# Designing an antibody Fv against Immunity protein 26

The target is Immunity protein 26 from Pasteurellaceae: MKKIQFKEGDLFFINDIKVGKKVFSFENKYRLGKLIYISSLFKDMIGFIPSEDTFNTIPENLNEIKFLENVIYTGNSELKNSNWKIIGYQNITNNEITLTKRRVANAIMIKDDEIRICTDDDYKKYKNQGIAGLAAVHYLLTNI

The starting Fv, numbered sequentially along its heavy (H:) and light (L:) chains, is: VH: EVQLVESGGGLVQPGGSLRLSCAASEFTISNKDMSWVRQAPGKGLEWVSVIDDDGSTYYADSVKGRFTISRDSSKNTLYLQMNSLRAEDTAVYYCARLLNGIGFVYWGQGTLVTVSS VL: DIQMTQPPSPLFASVGDRVTITCRASQSISDYLAWYQQKPGKAPKLLIYKTGGLMSGVPSRFSGSGSETEFTLTISSLQPDDFATYYCQQLYNAPYTFGQGTKVEIK

Computed backbone of the complex, before any changes:
């Protein structure tokens, strides 16, 4: 029995998404993901940033990949089942950590850490965190 | 791993005083909402007090004027000063970290306070 | 203060049962409701936040639903590990009051 391990900083290839018998294809315009957040607080939740460019196949030089700054929060199932294959690693920068700044309920959080209670301005600026299901992840990635 | 460790519980006579401590590890309490929650033997959970991220304090009506929540950032420790203790204050006292709108995400093991003649 | 009401304890059930525990608020709390599990001699454990969000380590057989004043915790197929006391708590306004608890016991 093989147990799939992944860690913050892992780069992965975002393959076509399968939900039951439905396939949500990226039609040979695949993005890489950089795993910048694995929650130890919320069940199975991860945050990743997608590559700026799309690729037909896994690129040869992972060092030149630029990533977007919009974090997608979703479940970890595609990493667990190796459909999103780990292909490399990059250190996470302090700027990338701060990209996880978001509203969860009445708190402003970075990763799993509450940094303050929401002010009135925070409620206007930050929508409550959404956790994207797999179909929503496909929609988000195809409408960048 | 986040840990909250309470201490200072014990047997005290009615009208007496007791100070509970809660040492935190793996996070800094100085800008977090921290609470005391108690549970009388065989009874349910009762919120007691909170100190919020800016240092403002709030209390349940049953303890107002008798209990004081505070913290010492240099020791990363939360306190509950309990004065004028009554038999109905007998409970296990838990230290807990509140995430606003989410709930109490980390709890200590609890410390027993018994108020009895 | 917002009062939280849970059904009388205990609630008797057998392994494999679908168990539903209700919680009613004395006024609207939107969806600011949490559920806790507590076993004897242990601190409570947060299971569910914001009515239906699961905390890490919580089995998927647990779910929550409801809004405003009426909320439910559901265990889809009760397991031996699930015999415990369950508390709801509102996080809408301080004081953040708890329900009285509902103890799930073996039938």
């Amino acid at each position: 029995m093989k147990k799939i391990q992944f860690k913050e900083g892992d780069l992965f290839f975002i393959n076509d998404i399968k939900v039951g018998k439905k396939v949500f294809s990226f039609e040979n315009k695949y993005r890489l993901g950089k795993l910048i957040y694995i929650s130890s607080l919320f069940k199975d939740m991860i945050g990743f940033i997608p590559s700026e460019d799309t690729f037909n196949t896994i690129p040869e030089n992972l060092n030149e990949i630029k990533f977007l700054e919009n974090v997608i929060y979703t479940g970890n199932s595609e990493l667990k089942n190796s459909n999103w294959k780990i292909i490399g690693y990059q250190n996470i920068t302090n700027n990338e950590i701060t990209l996880t700044k978001r509203r969860v309920a009445n708190a402003i959080m970075i990763k799993d850490d509450e940094i303050r209670i929401c002010t009135d301005d925070d409620y206007k600026k930050y929508k409550n965190q959404g956790i994207a299901g797999l179909a929503a992840v496909h929609y988000l990635l195809t409408n960048i | 791993e986040v840990q909250l460790v309470e201490s200072g519980g014990g047997l005290v006579q009615p009208g007496g005083s007791l100070r509970l401590s809660c040492a935190a590890s793996e996070f800094t309490i100085s800008n977090k909402d921290m609470s005391w929650v108690r549970q009388a033997p065989g009874k349910g959970l009762e919120w007691v007090s909170v100190i919020d991220d800016d240092g403002s304090t709030y209390y349940a009506d049953s303890v107002k004027g008798r209990f004081t929540i505070s913290r010492d950032s240099s020791k990363n420790t939360l306190y509950l000063q309990m004065n004028s203790l009554r038999a109905e204050d007998t409970a296990v006292y838990y230290c807990a970290r509140l995430l606003n709108g989410i709930g109490f995400v980390y709890w200590g093991q609890g410390t027993l306070v018994t108020v009895s003649s | 203060d917002i009062q939280m009401t849970q059904p009388p304890s205990p609630l008797f059930a057998s392994v494999g049962d679908r168990v539903t525990i209700t919680c009613r608020a004395s006024q609207s709390i939107s969806d600011y409701l949490a559920w806790y599990q507590q076993k004897p001699g242990k601190a409570p454990k947060l299971l569910i936040y914001k009515t239906g969000g699961l905390m890490s380590g919580v089995p998927s057989r647990f779910s929550g639903s409801g809004s405003e004043t009426e909320f439910t915790l559901t265990i889809s197929s009760l397991q031996p590990d699930d015999f415990a006391t369950y508390y709801c708590q509102q996080l809408y306004n301080a004081p953040y009051t708890f329900g009285q608890g509902t103890k799930v016991e073996i039938k």

Every structure and outcome here comes from computation, not measurement.

## 1. H:p.Lys32Thr

Can you tell me whether H:p.Lys32Thr improves affinity for the target? No, predicted affinity drops.

This CDR-H1 lysine only grazes target Asp113 and Glu114, yet with threonine the complex cannot be modelled confidently. A long, positive side chain may suit that acidic patch even without close contact.

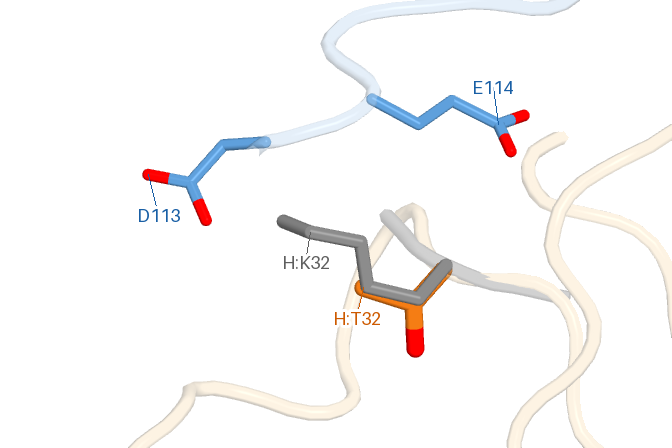
H:p.Lys32Thr beside target Asp113 and Glu114, with the old side chain gray, the new one orange and target residues blue. Throughout, dashed lines are the polar contacts of just the one model drawn; a bond that most other predictions lack is treated as absent in the text.

## 2. H:p.Asn100Phe

If we introduce H:p.Asn100Phe, should we expect the binder to improve? No, expect a steep decline.

In CDR-H3, H:Asn100 lies against target Asn106 and Ile117. Its backbone hydrogen-bonds to that of Asn106, and both its backbone and side chain bond to target Glu114. Phenylalanine yields no reliable pose, plausibly because its bulky ring cannot replace the amide's hydrogen bonding.

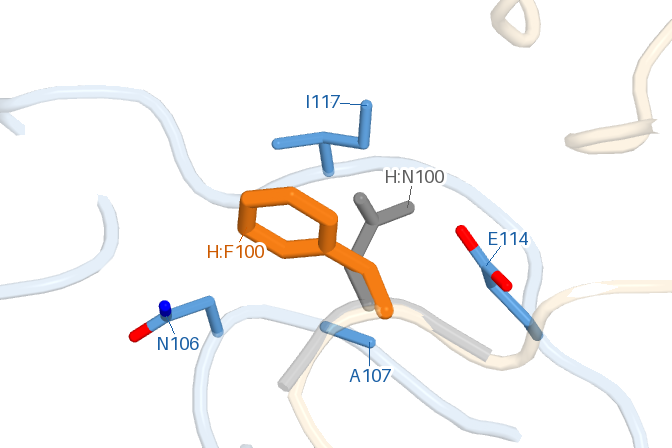
H:p.Asn100Phe with target Asn106, Ala107, Glu114 and Ile117.

## 3. H:p.Gly101Ser

After H:p.Gly101Ser, does the binder attach better than before? No, it is predicted to attach far less well.

This CDR-H3 glycine just brushes target Ala105 and Asn106, and serine leaves the binding arrangement uncertain. Glycine takes little room and allows backbone angles that other residues resist; the loop may need either property.

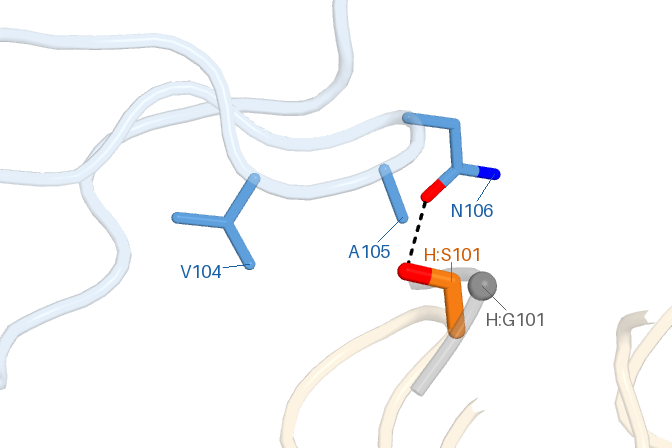
H:p.Gly101Ser with target Val104, Ala105 and Asn106.

## 4. H:p.Gly101Tyr

Does binding rise after H:p.Gly101Tyr? No, computed binding falls sharply.

An aromatic ring could extend glycine's faint contact with target Ala105 and Asn106, but no dependable complex emerges. Since small and large replacements both fare badly, having no side chain is probably what matters here.

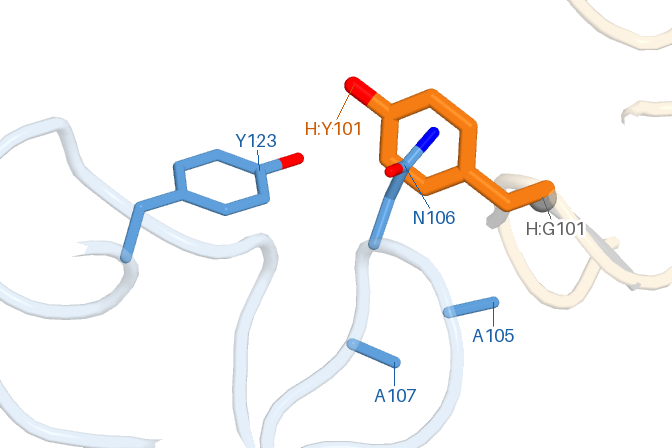
H:p.Gly101Tyr laid onto the earlier design's pose, with target Ala105, Asn106, Ala107 and Tyr123.

## 5. H:p.Asn100Glu

Is H:p.Asn100Glu harmful or helpful? Very harmful, the prediction suggests.

Glutamate is polar, but it is longer than asparagine, lacks the amide's hydrogen-bond donor and would bring negative charge toward target Glu114. The variant has no trustworthy pose. Taken with phenylalanine, this suggests that the site needs a compact, neutral donor.

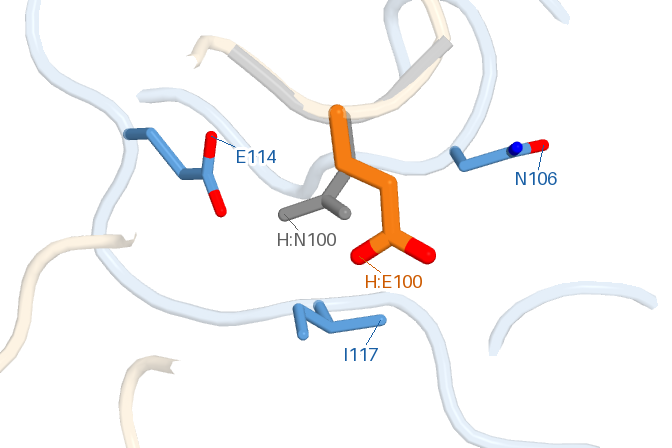
H:p.Asn100Glu laid onto the earlier design's pose, with target Asn106, Glu114 and Ile117.

## 6. H:p.Asp52Asn

Would the H:p.Asp52Asn variant be preferred over the current lead, still our starting design? Yes, it is predicted to bind better, and it takes over.

The CDR-H2 aspartate only skims target Ile117, and asparagine makes no lasting target contact. Neighbouring H:Asp53 even loses its packing against Ile117 and its hydrogen bond to that residue's backbone. The contacts therefore do not explain the gain, although shedding negative charge may help near the target's acidic patch.

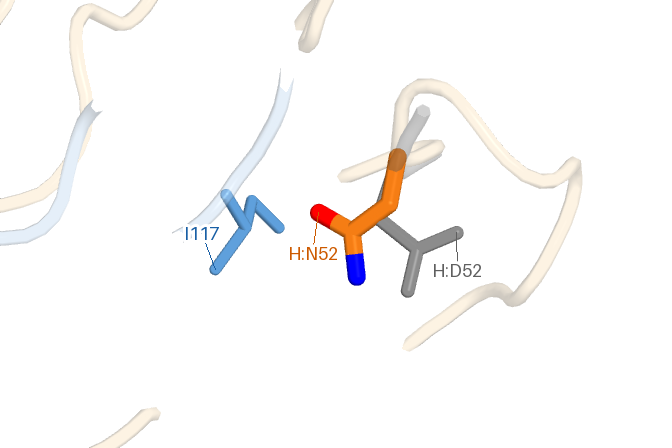
H:p.Asp52Asn with target Ile117.

## 7. L:p.Ser56Trp

Turning to the light chain, does L:p.Ser56Trp improve affinity? No, predicted affinity drops a long way.

In CDR-L2, L:Ser56 rests against target Leu41 and Phe42 and forms a backbone-to-backbone hydrogen bond with Leu41. With tryptophan, the antibody cannot be placed confidently. Such bonds require the chains to approach closely, which a large indole may prevent.

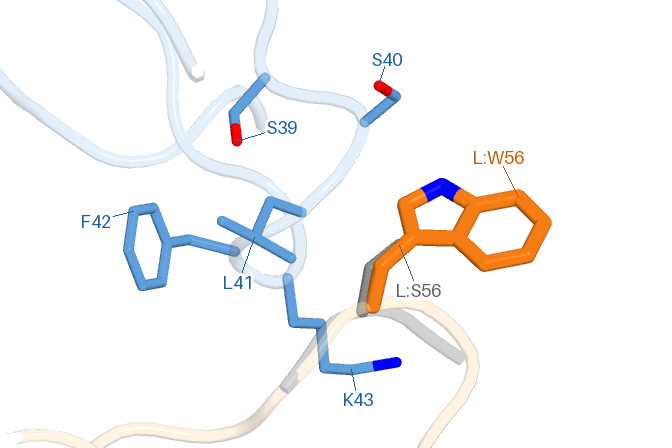
L:p.Ser56Trp with target Ser39, Ser40, Leu41, Phe42 and Lys43.

## 8. L:p.Met55Tyr

Should we expect an improvement from L:p.Met55Tyr? No, expect a large decline.

This CDR-L2 methionine nestles against target Leu41 and Phe42, whereas tyrosine gives no convincing complex. A flexible, nonpolar chain can mould itself to those hydrophobic residues in a way that a rigid ring with a hydroxyl probably cannot.

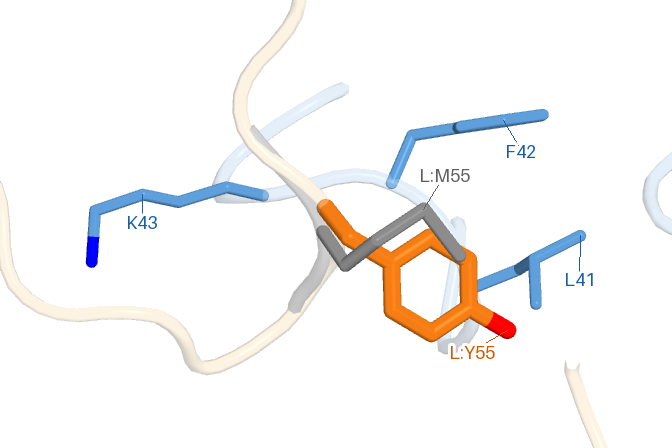
L:p.Met55Tyr laid onto the earlier design's pose, with target Leu41, Phe42 and Lys43.

## 9. L:p.Lys50Arg

Will the binder attach better after L:p.Lys50Arg? No, modelled attachment is much weaker.

L:Lys50, also in CDR-L2, leans on target Ala105. Arginine keeps the charge, yet the pose becomes unreliable. Shape is thus the likelier issue, with the broad guanidinium group perhaps fitting poorly where slender lysine sits.

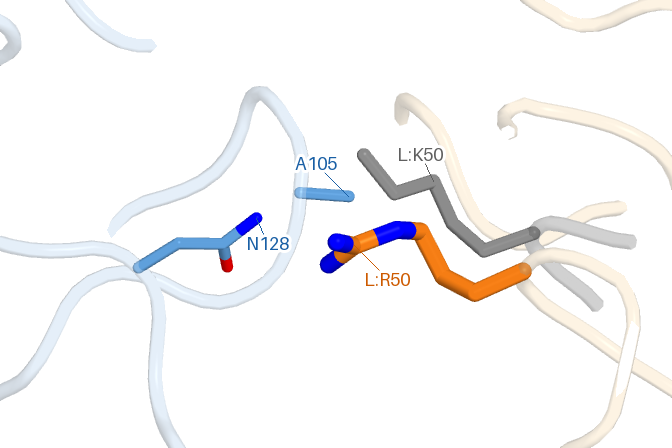
L:p.Lys50Arg with target Ala105 and Asn128.

## 10. H:p.Tyr58Asn

What about H:p.Tyr58Asn: does binding rise? Yes, predicted binding rises greatly, and this variant, which keeps H:Asn52, becomes the current lead.

Neither residue at this CDR-H2 position touches the target consistently. Elsewhere, L:Ser56 gains a hydrogen bond to the backbone of target Ser40, while H:Leu99 stops packing against target Glu114. The effect seems indirect, and these small shifts do not readily account for its size.

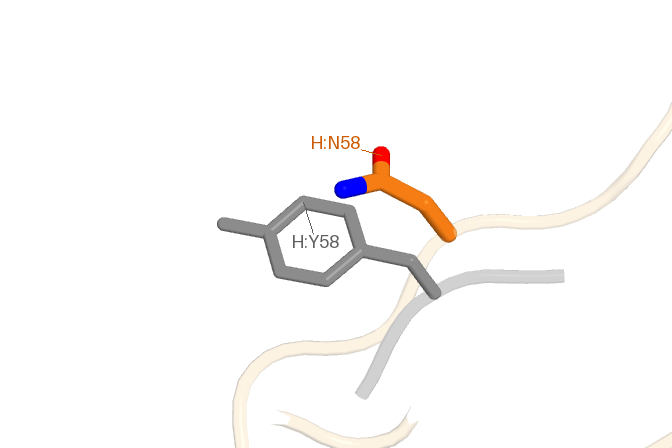
H:p.Tyr58Asn, with no target residue close enough to be drawn.

## 11. H:p.Leu98His

Does H:p.Leu98His help or harm? It harms predicted binding, so the current lead stays.

Leucine and histidine at this CDR-H3 position both make only glancing contact with target Glu114. In the variant, however, H:Asp53 comes close to Glu114, bringing negative charges together. That repulsion may contribute to the loss.

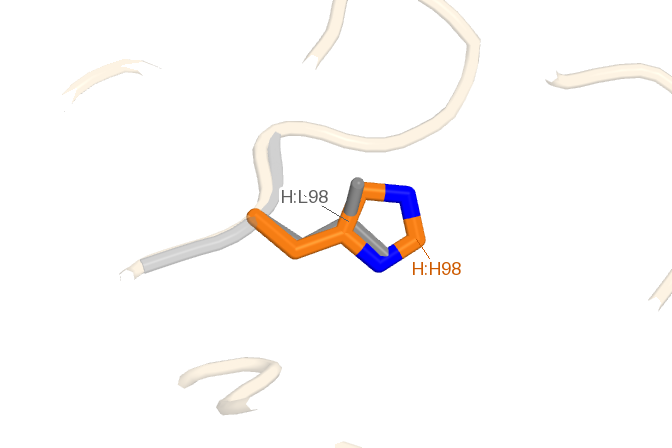
H:p.Leu98His, with no target residue near enough to appear.

## 12. H:p.Ile102Met

Would you prefer the H:p.Ile102Met variant to the current lead? No, the current lead is predicted to bind far better.

H:Ile102 in CDR-H3 fits against target Phe42 and Val104. Methionine is hydrophobic too, but no well-supported pose results. Isoleucine's stiffer, branched shape may fill this spot or brace the loop better.

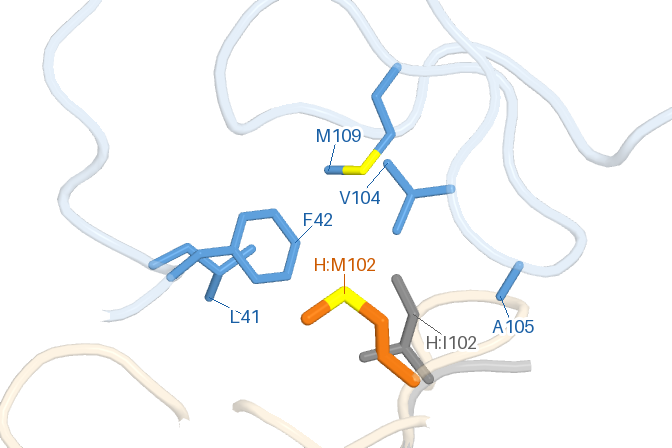
H:p.Ile102Met laid onto the earlier design's pose, with target Leu41, Phe42, Val104, Ala105 and Met109.

## 13. H:p.Asp33Ser

Can you say whether H:p.Asp33Ser improves affinity? Yes, computed affinity improves, and the edit joins the current lead.

The CDR-H1 aspartate sits near the like charge of target Glu114; neutral serine only brushes Glu114 and Ile117. Around it, H:Lys32 gains a salt bridge to target Asp113, H:Asn52 settles against target Ile117, and H:Asp53 recovers its hydrogen bond to the Ile117 backbone. L:Ser56 loses its bond to target Ser40. Relieving the repulsion probably lets the heavy-chain loops sit closer.

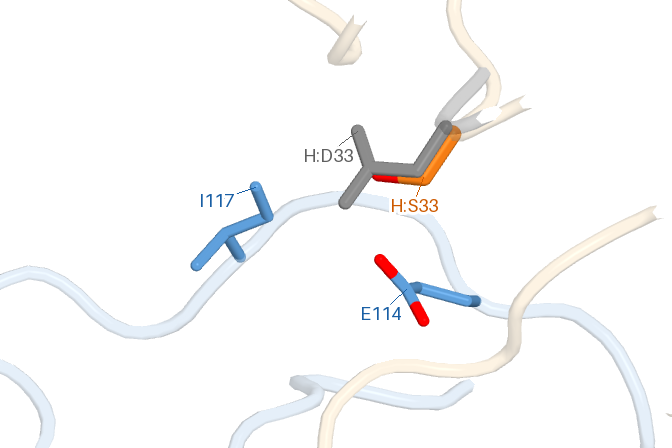
H:p.Asp33Ser with target Glu114 and Ile117.

## 14. H:p.Leu99Ile

If we make H:p.Leu99Ile, should the binder improve? No, expect no meaningful change; the current lead keeps its leucine.

That CDR-H3 leucine lightly touches target Leu41, Met109 and Glu114. Isoleucine packs against Met109, and H:Lys32 adds a hydrogen bond to the Glu114 backbone. Extra contacts evidently need not bring a better prediction.

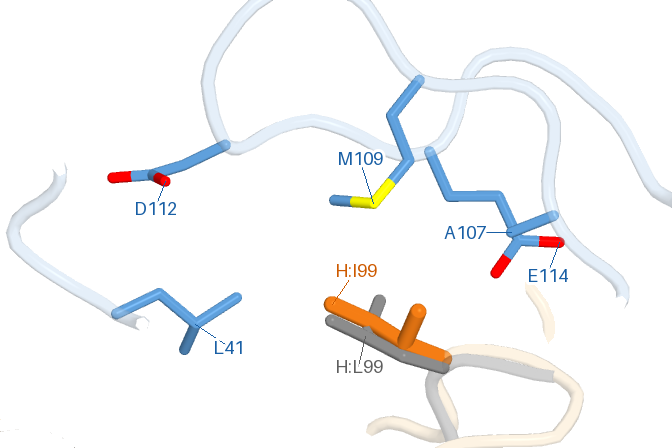
H:p.Leu99Ile with target Leu41, Ala107, Met109, Asp112 and Glu114.

## What this target wants

The best design carries H:p.Asp33Ser, H:p.Asp52Asn and H:p.Tyr58Asn. It has a confidently modelled interface and is predicted to bind far better than the start.

Its sequence is: VH: EVQLVESGGGLVQPGGSLRLSCAASEFTISNKSMSWVRQAPGKGLEWVSVINDDGSTNYADSVKGRFTISRDSSKNTLYLQMNSLRAEDTAVYYCARLLNGIGFVYWGQGTLVTVSS VL: DIQMTQPPSPLFASVGDRVTITCRASQSISDYLAWYQQKPGKAPKLLIYKTGGLMSGVPSRFSGSGSETEFTLTISSLQPDDFATYYCQQLYNAPYTFGQGTKVEIK

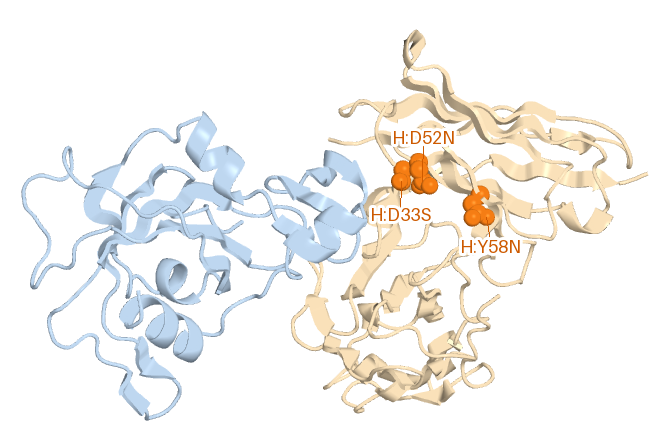
The whole final complex, with the target pale blue, the binder pale orange and side chains that differ from the start as orange spheres.

Near target Asp113 and Glu114, the predictions favor positive or neutral partners. H:Lys32 and H:Arg97 form salt bridges with Asp113, while H:33 and H:52 do better as small, uncharged polar residues. H:Asp53, which bonds to the target Ile117 backbone, shows that an acid can still have a place.

In CDR-H3, they favor a compact amide at H:100 linking target Asn106 and Glu114, glycine at H:101, and branched isoleucine at H:102 against target Phe42 and Val104. H:98 prefers leucine to histidine, and H:99 accepts leucine or isoleucine. Outside the contact surface, H:58 prefers asparagine to tyrosine for unclear reasons.

In the light chain, they favor flexible L:Met55 and small L:Ser56 along target Leu41 and Phe42, and slender L:Lys50 at target Ala105. Untested positions complete the interface: L:Tyr32 hydrogen-bonds to target Asn106, L:Tyr49 meets Phe42, and the backbones of L:Leu54 and L:Val58 bond to target Lys43.

The predictions argue against acids facing Glu114, bulky rings where the backbones meet, and assuming that a similar side chain will fit a closely packed site.